Shaping a nanobody against a bacterial head-tail adaptor protein

Our target is a bacterial head-tail adaptor protein, or possibly one domain of it: MPAFSGALDLLFADPNLAQEAWHRDSEGQFTRIRIIMRRNDDVTTFGAARLVSETLRFDVRVSELPAPRPDEQILLGEETFLIQGEPIRDRERLIWTIEAAPA

Our starting binder is this nanobody: QVQLVESGGGLVQTGDSLRLSCAASGRTFDIVIMGWFRQAPGKERELVAAIEWSNGITYYADFAKGRFTISRDNAKNMLYLRMSSLKPEDTAVYYCAALGSGGTTLSASNFVYWGQGTQVTVSS

Folding the sequences together gives this model.
Amino acid sequence: MPAFSGALDLLFADPNLAQEAWHRDSEGQFTRIRIIMRRNDDVTTFGAARLVSETLRFDVRVSELPAPRPDEQILLGEETFLIQGEPIRDRERLIWTIEAAPA
Amino acid sequence: QVQLVESGGGLVQTGDSLRLSCAASGRTFDIVIMGWFRQAPGKERELVAAIEWSNGITYYADFAKGRFTISRDNAKNMLYLRMSSLKPEDTAVYYCAALGSGGTTLSASNFVYWGQGTQVTVSS
């Protein structure tokens, strides 16, 4: 098997790195996904005036979520996030990077 | 196997409230998510609400938000649906259902265990 796809699946299976969430599409359908959350905030980037960003980045495998779109929802625990802008695929077309903000 | 038995349906008037109950028995340790579906005459079963069994996180169809509340009592293996501000379009058979291992959506096709249903009729 290709080394990158196998390593990717192991990454998303690791409970210390990835967690369960739901995607809800514009028609109301809920799909189970695993996401890796990356902070979009960096307090040191703007010095003392920096505010913590409410926007988060989620990585999700394309195989789990083939067509995420702006304004669809990511549900993580009791929190709901709205997808901001167009999701971005990586060079290998294996991962979506999705920016989302609290709904 | 898991057996599900609904109760609490009936005939009510517009604006009334009603509470549905579902008793689960059998191999209930395998339940991951429980939910309520409804089916009006001539329509497909549609999700009303779902709840994660272990942590209680809830999901609602748009028509249910603000009017319906799903809850559970793990100690008694009971699932509940409180319905308020009922409308004639809520008239349907309501089903209790449990999500099987490996389900990837909250569509009816992913739910493995089903009750026989309880009729709710809302008159104008």

The site lies mostly on the target's strands. Target Trp22 and Phe30 offer an aromatic surface, covered between them by binder Ile33, Leu47, Tyr59 and Leu106. The nanobody's CDR3 loop pairs backbone to backbone with target Phe30 and Arg32, and its framework Asp62 forms a salt bridge with target Arg24.

All the structures and binding effects here come from computation, not experiment. Numbering runs sequentially along each chain, with no antibody scheme. Each step makes three swaps in the baseline, the best design so far.

We begin with Phe29→Ser in CDR1, Ser54→Asp in CDR2 and Leu106→Phe in CDR3. Together they are predicted to diminish binding. The variant has no reliable placement on the target, so we can read only the old contacts. Of the three, just Leu106 had steady ones, against target Trp22 and Phe30. A rigid ring may fit poorly there among its present neighbours.

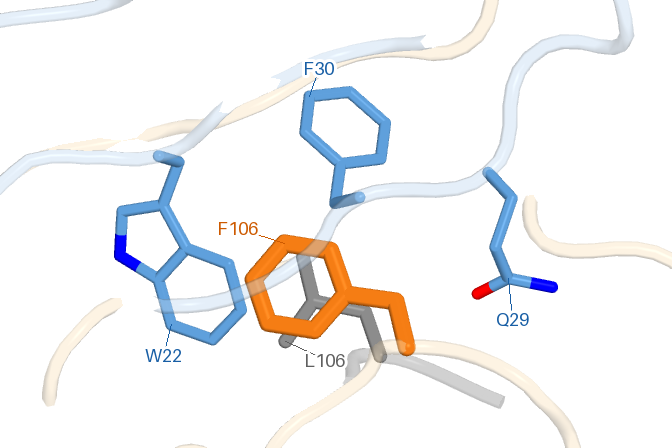
Binder Leu106→Phe beside target Trp22, Gln29 and Phe30, with the old side chain gray, the new one orange and the target's residues blue. Only one of the repeated predictions is pictured each time, with dashes for its possible hydrogen bonds; the text follows the consensus of the predictions, so the two can differ.

Next come Val32→Tyr in CDR1, Tyr59→Arg in CDR2 and Thr104→Arg in CDR3, which are expected to enhance affinity greatly. Where valine only grazed the target, binder Tyr32 hydrogen-bonds to target Glu20 and Arg32 and rests against Trp22 and Arg32. Binder Arg104 keeps its backbone bond to target Arg32, and its long, positive side chain reaches target Glu64, adding a salt bridge and a hydrogen bond to that residue's backbone.

Binder Arg59 gives up target Trp22 but stays against Phe30 and Leu75. Elsewhere, the backbone of binder Ser101 gains a bond to target Arg32, and binder Glu52 comes near the like-charged target Glu20. The new polar contacts plausibly drive the gain, though no swap is isolated. All three enter the baseline.

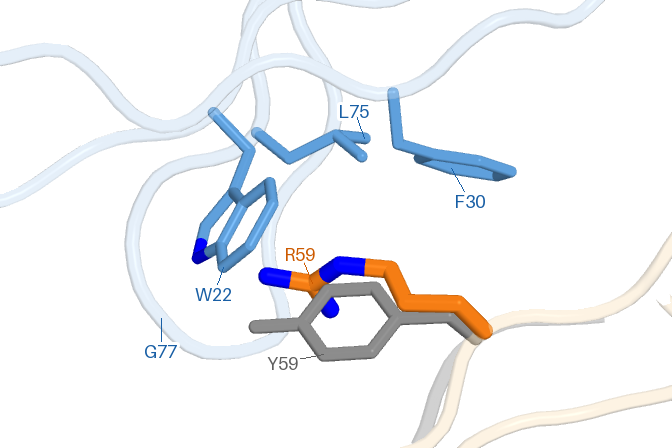
Binder Tyr59→Arg with target Trp22, Phe30, Leu75 and Gly77.

Now take Ile33→Leu in CDR1, Ile57→Val in CDR2 and Arg104→Gln. The expected effect is reduced affinity. Binder Leu33 still meets target Trp22, as Arg59 now does too, but the shorter Val57 keeps target Gly77 and loses Glu78. Neutral Gln104 preserves the backbone pairing while losing both links to target Glu64, which suggests that the charge is useful.

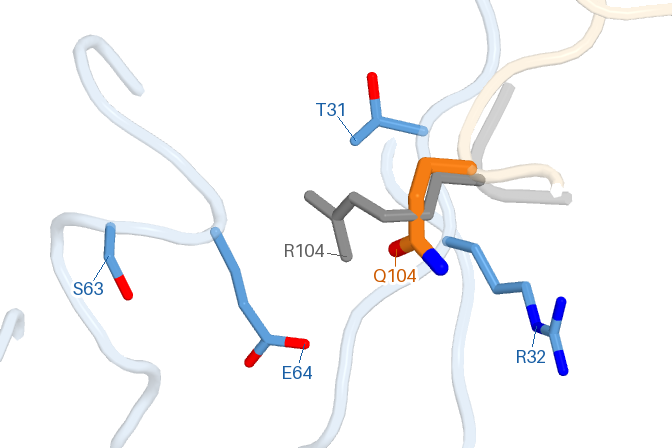
Binder Arg104→Gln near target Thr31, Arg32, Ser63 and Glu64.

With Ile57→Pro, Arg59→Ser and, in CDR3, Ser107→Met, predicted binding diminishes sharply. No dependable pose emerges. Serine is probably too short to cover target Phe30 and Leu75 as arginine did, and proline may distort CDR2 beside target Gly77 and Glu78. Binder Ser107 had only brushed target Gln29.

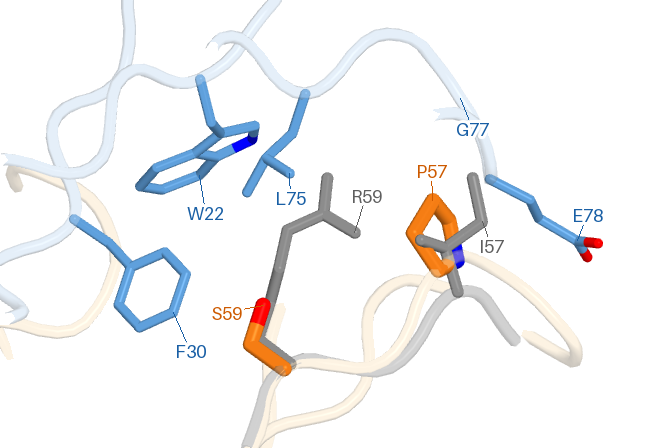
Binder Arg59→Ser and Ile57→Pro with target Trp22, Phe30, Leu75, Gly77 and Glu78.

The next step combines Tyr32→Val, Ile33→Ala and, in CDR3, Gly103→Ala. It is expected to reduce affinity greatly, and the binder's position becomes uncertain. Valine cannot make tyrosine's hydrogen bonds to target Glu20 and Arg32, and Ala33 offers target Trp22 less surface. The backbone of binder Gly103 had bonded to target Arg32, perhaps in a shape that suits glycine best.

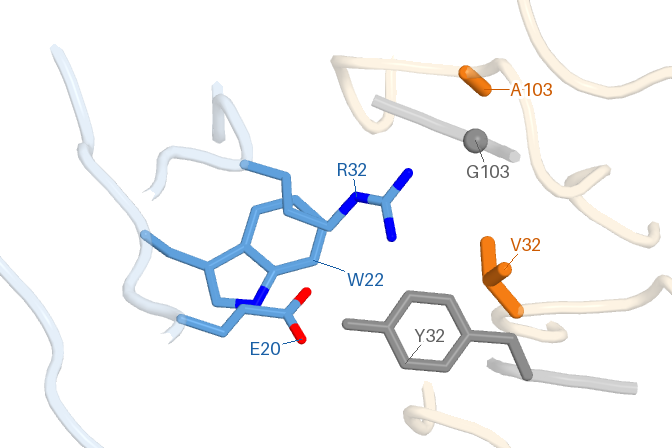
Binder Tyr32→Val and Gly103→Ala beside target Glu20, Trp22 and Arg32.

Consider Arg59→Tyr with the CDR3 swaps Gly100→Leu and Leu106→Phe. These are predicted to diminish binding substantially, leaving no trustworthy complex to inspect. Tyrosine at 59 was accommodated in the starting design, and binder Gly100 had no steady contact. Suspicion again falls on a ring crowding target Trp22 and Phe30 from position 106, though the swaps cannot be separated.

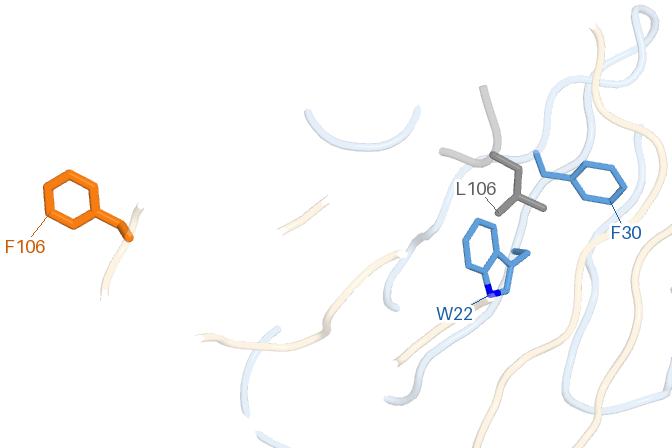
Binder Leu106→Phe with target Trp22 and Phe30.

For Glu52→Asp in CDR2, Arg59→Tyr and Ser101→Leu in CDR3, the expectation is much reduced affinity. The model finds no convincing arrangement. Aspartate shortens the side chain near target Glu20 without removing its negative charge, and leucine adds bulk where the binder's backbone bonded to target Arg32. Either might disturb the fit.

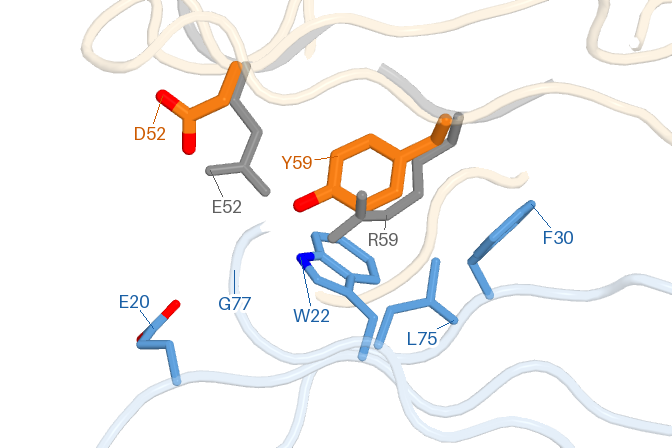
Binder Arg59→Tyr and Glu52→Asp among target Glu20, Trp22, Phe30, Leu75 and Gly77.

We turn to Glu52→Arg, Arg104→Gln and its neighbour Thr105→Arg, a set predicted to diminish binding severely. A positive residue near target Glu20 looks attractive on paper, but there is no reliable pose to show such a pairing. Meanwhile, glutamine cannot keep the salt bridge to target Glu64, and a long arginine may not fit where binder Thr105 lay against target Thr31.

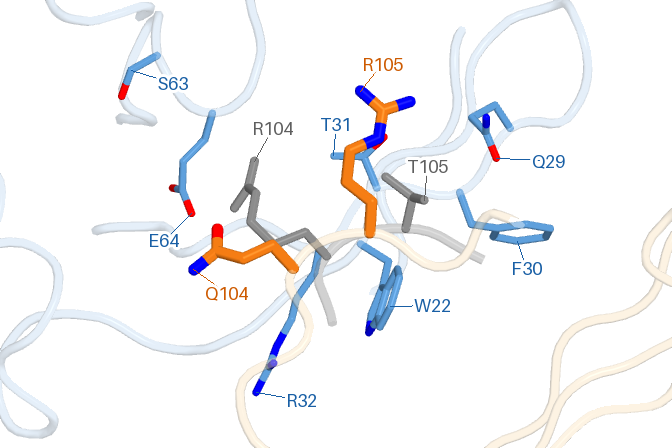
Binder Arg104→Gln and Thr105→Arg with target residues including Phe30, Thr31, Arg32 and Glu64.

Then come Phe29→Ser, Gly100→Leu and, also in CDR3, Gly102→Asp. This step is predicted to boost binding. The contacts do not explain why, since none of the new residues touches the target steadily. Replacing two glycines may make the loop less floppy, but that is conjecture. We carry all three forward.

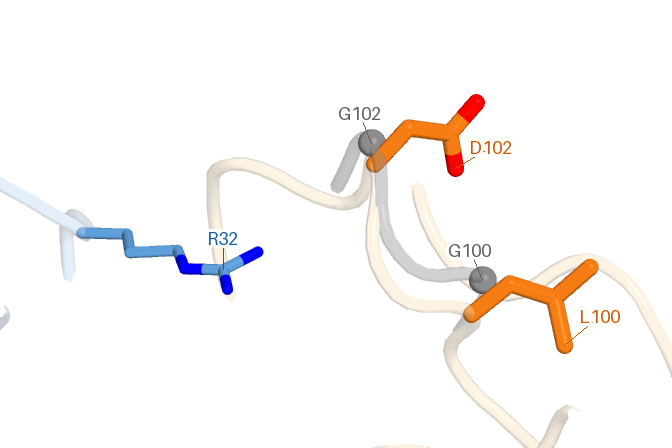
Binder Gly102→Asp and Gly100→Leu near target Arg32.

Within CDR3, we now have Ser101→Pro, Leu106→Tyr and Val112→Ala. Affinity is expected to be greatly reduced, and the complex is left unresolved. Tyrosine brings a larger side chain to target Trp22 and Phe30, while proline restricts a backbone that bonded to target Arg32. Binder Val112 had no steady target contact, though it might support the loop.

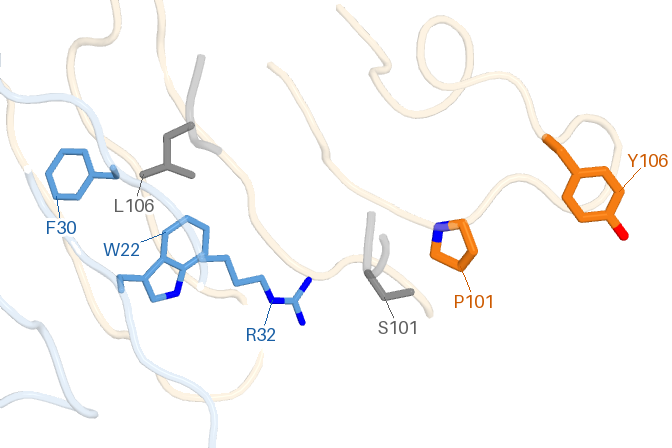
Binder Leu106→Tyr and Ser101→Pro with target Trp22, Phe30 and Arg32.

Combining Ser101→Pro and Leu106→Tyr with Thr58→Ala in CDR2 is predicted to diminish binding sharply. Again no clear pose appears. Binder Thr58 had no stable hold on the target, so the simplest reading is that the shared pair sits badly in this baseline.

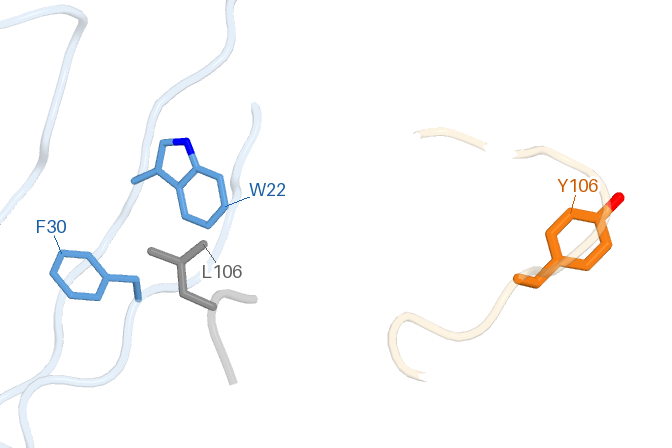
Binder Leu106→Tyr beside target Trp22 and Phe30.

Now Ser101→Pro and Leu106→Tyr come with Ile33→Ala, and the combination is expected to enhance affinity. Binder Tyr106 lies against target Trp22 and Phe30 and keeps the backbone pairing with Phe30. Binder Pro101 retains the backbone bond to target Arg32, and binder Arg59 gains a hydrogen bond to the backbone of target Gly77.

Ala33 itself loses contact with target Trp22. Since binder Ile33 and Leu106 both touched that tryptophan, shrinking one may make room for a ring at the other. That would fit the earlier losses with a ring alongside Ile33, and with Ala33 alongside Leu106, though other swaps accompanied each. This becomes the baseline.

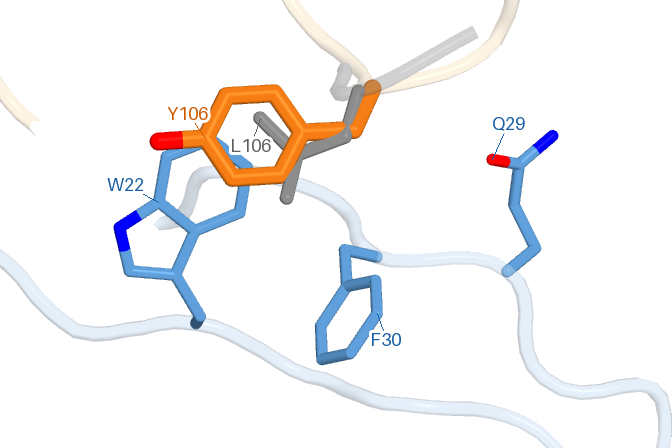
Binder Leu106→Tyr with target Trp22, Gln29 and Phe30.

Next are Gly103→Ile, Arg104→Ser and Tyr106→Asp, which are predicted to diminish binding greatly. Without a credible pose, we reason from what is removed. Serine cannot form the salt bridge to target Glu64, aspartate offers a charge to the aromatic target Trp22 and Phe30, and branched isoleucine may strain the loop beside target Arg32.

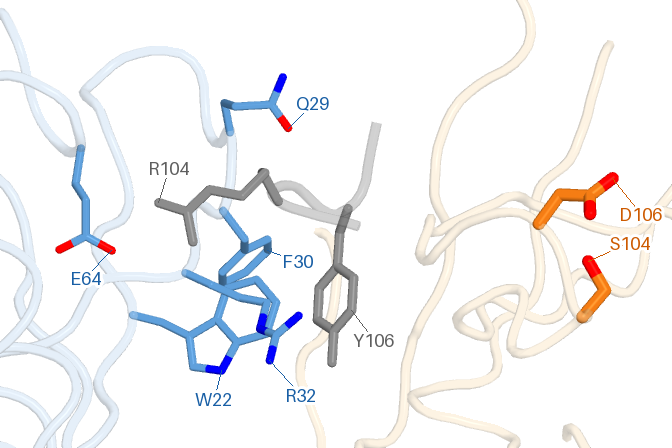
Binder Arg104→Ser and Tyr106→Asp with target Trp22, Gln29, Phe30, Arg32 and Glu64.

With Tyr32→Phe, Asp102→Gly and Arg104→Tyr, expected affinity is heavily reduced. The binder cannot be placed with confidence. Phenylalanine lacks the hydroxyl for bonding to target Glu20, and tyrosine has no positive charge for target Glu64. Binder Asp102 only skimmed target Arg32, but glycine there may loosen the loop.

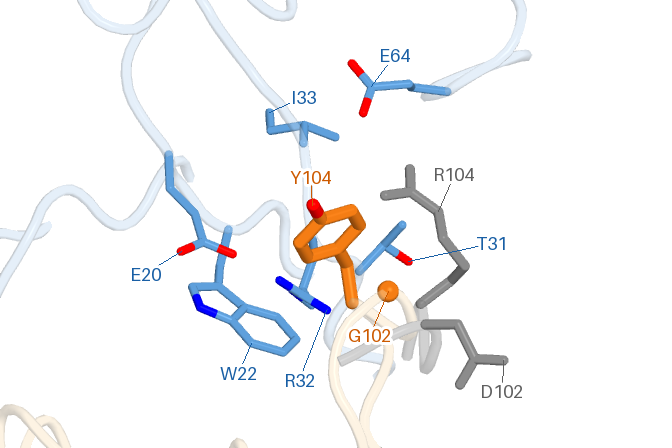
Binder Arg104→Tyr and Asp102→Gly near target residues including Thr31, Arg32 and Glu64.

Take Tyr32→Lys, Leu100→Ile and Arg104→Lys. These are predicted to diminish binding steeply, with no settled pose. The lysines could in principle pair with target Glu20 and Glu64, so charge alone seems insufficient. Tyrosine's ring against target Arg32, or arginine's broad hydrogen-bonding tip, may matter too. Binder Leu100 had made only a glancing contact.

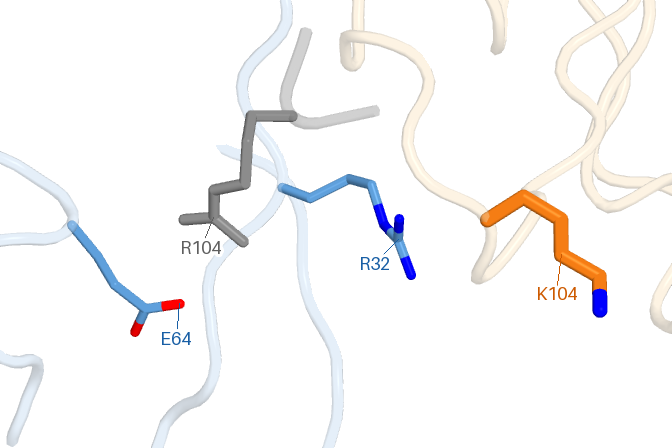
Binder Arg104→Lys beside target Arg32 and Glu64.

Another step brings Tyr32→Ile, Ile57→Leu and Pro101→Leu, and is expected to reduce affinity by a wide margin. The new contacts are too uncertain to read. Isoleucine cannot replace the hydrogen bond to target Glu20, Leu57 changes the shape presented to target Gly77, and losing proline may relax the backbone that meets target Arg32.

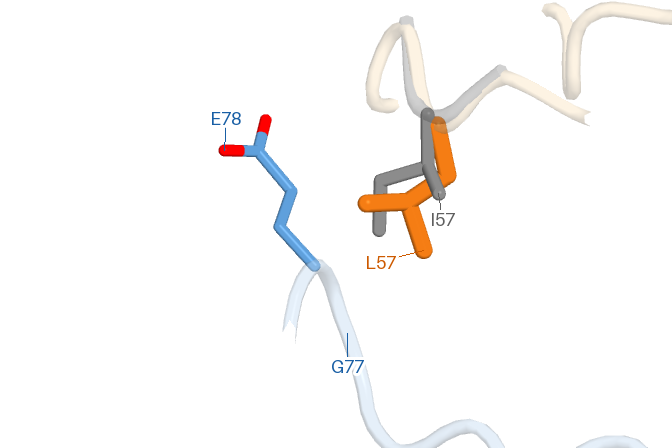
Binder Ile57→Leu with target Gly77 and Glu78.

We move to Arg59→Tyr, Leu100→Gly and Tyr106→Phe, which are predicted to diminish binding. Binder Tyr59 regains its hydrogen bond and packing with target Trp22 but lacks arginine's bond to target Gly77. Phe106 keeps tyrosine's contacts, consistent with Ala33 leaving room for a ring, and position 100 still only grazes target Arg32. Elsewhere, binder Tyr32 loses its bond to target Glu20, and binder Glu52 is no longer near that like charge. The lost bonds may outweigh the gains.

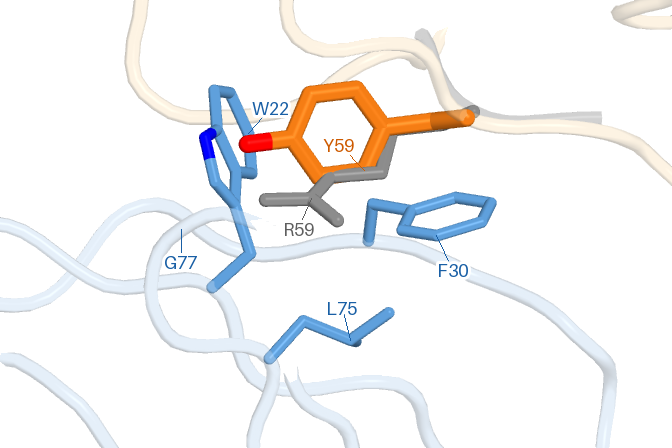
Binder Arg59→Tyr with target Trp22, Phe30, Leu75 and Gly77.

The best design is therefore the baseline from the twelfth step. It carries Phe29→Ser, Val32→Tyr, Ile33→Ala, Tyr59→Arg, Gly100→Leu, Ser101→Pro, Gly102→Asp, Thr104→Arg and Leu106→Tyr. Together these are predicted to boost binding greatly over the start, and the interface is modelled with confidence.

Its sequence is: QVQLVESGGGLVQTGDSLRLSCAASGRTSDIYAMGWFRQAPGKERELVAAIEWSNGITRYADFAKGRFTISRDNAKNMLYLRMSSLKPEDTAVYYCAALLPDGRTYSASNFVYWGQGTQVTVSS

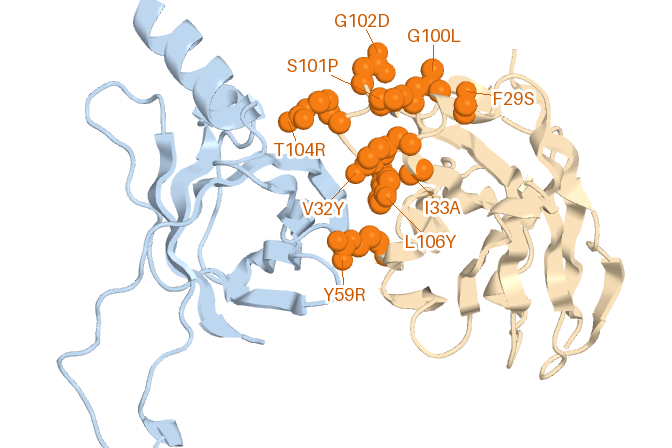
The whole final complex, with the target pale blue, the binder pale orange and the side chains that differ from the start as orange spheres.

So what does this target want? The predictions favor a CDR3 whose backbone bonds to target Phe30 and Arg32, with glycine kept at binder position 103 and arginine at 104 to reach target Glu64. They favor tyrosine at binder position 32, bonding to target Glu20 and resting on target Arg32. Over target Trp22 and Phe30, they favor binder Tyr106 in company with a small Ala33 and Pro101. Binder Arg59 spans target Phe30, Leu75 and Gly77, while the framework's Leu47 and Asp62, never varied, meet target Phe30 and Arg24.

The predictions disfavor designs that replace binder Tyr32 or Arg104, put serine at 59 or aspartate at 106, or add a ring at 106 while Ile33 remains. Because every swap came with two others, these are preferences for combinations, and the same side chain can fare quite differently when its neighbours change.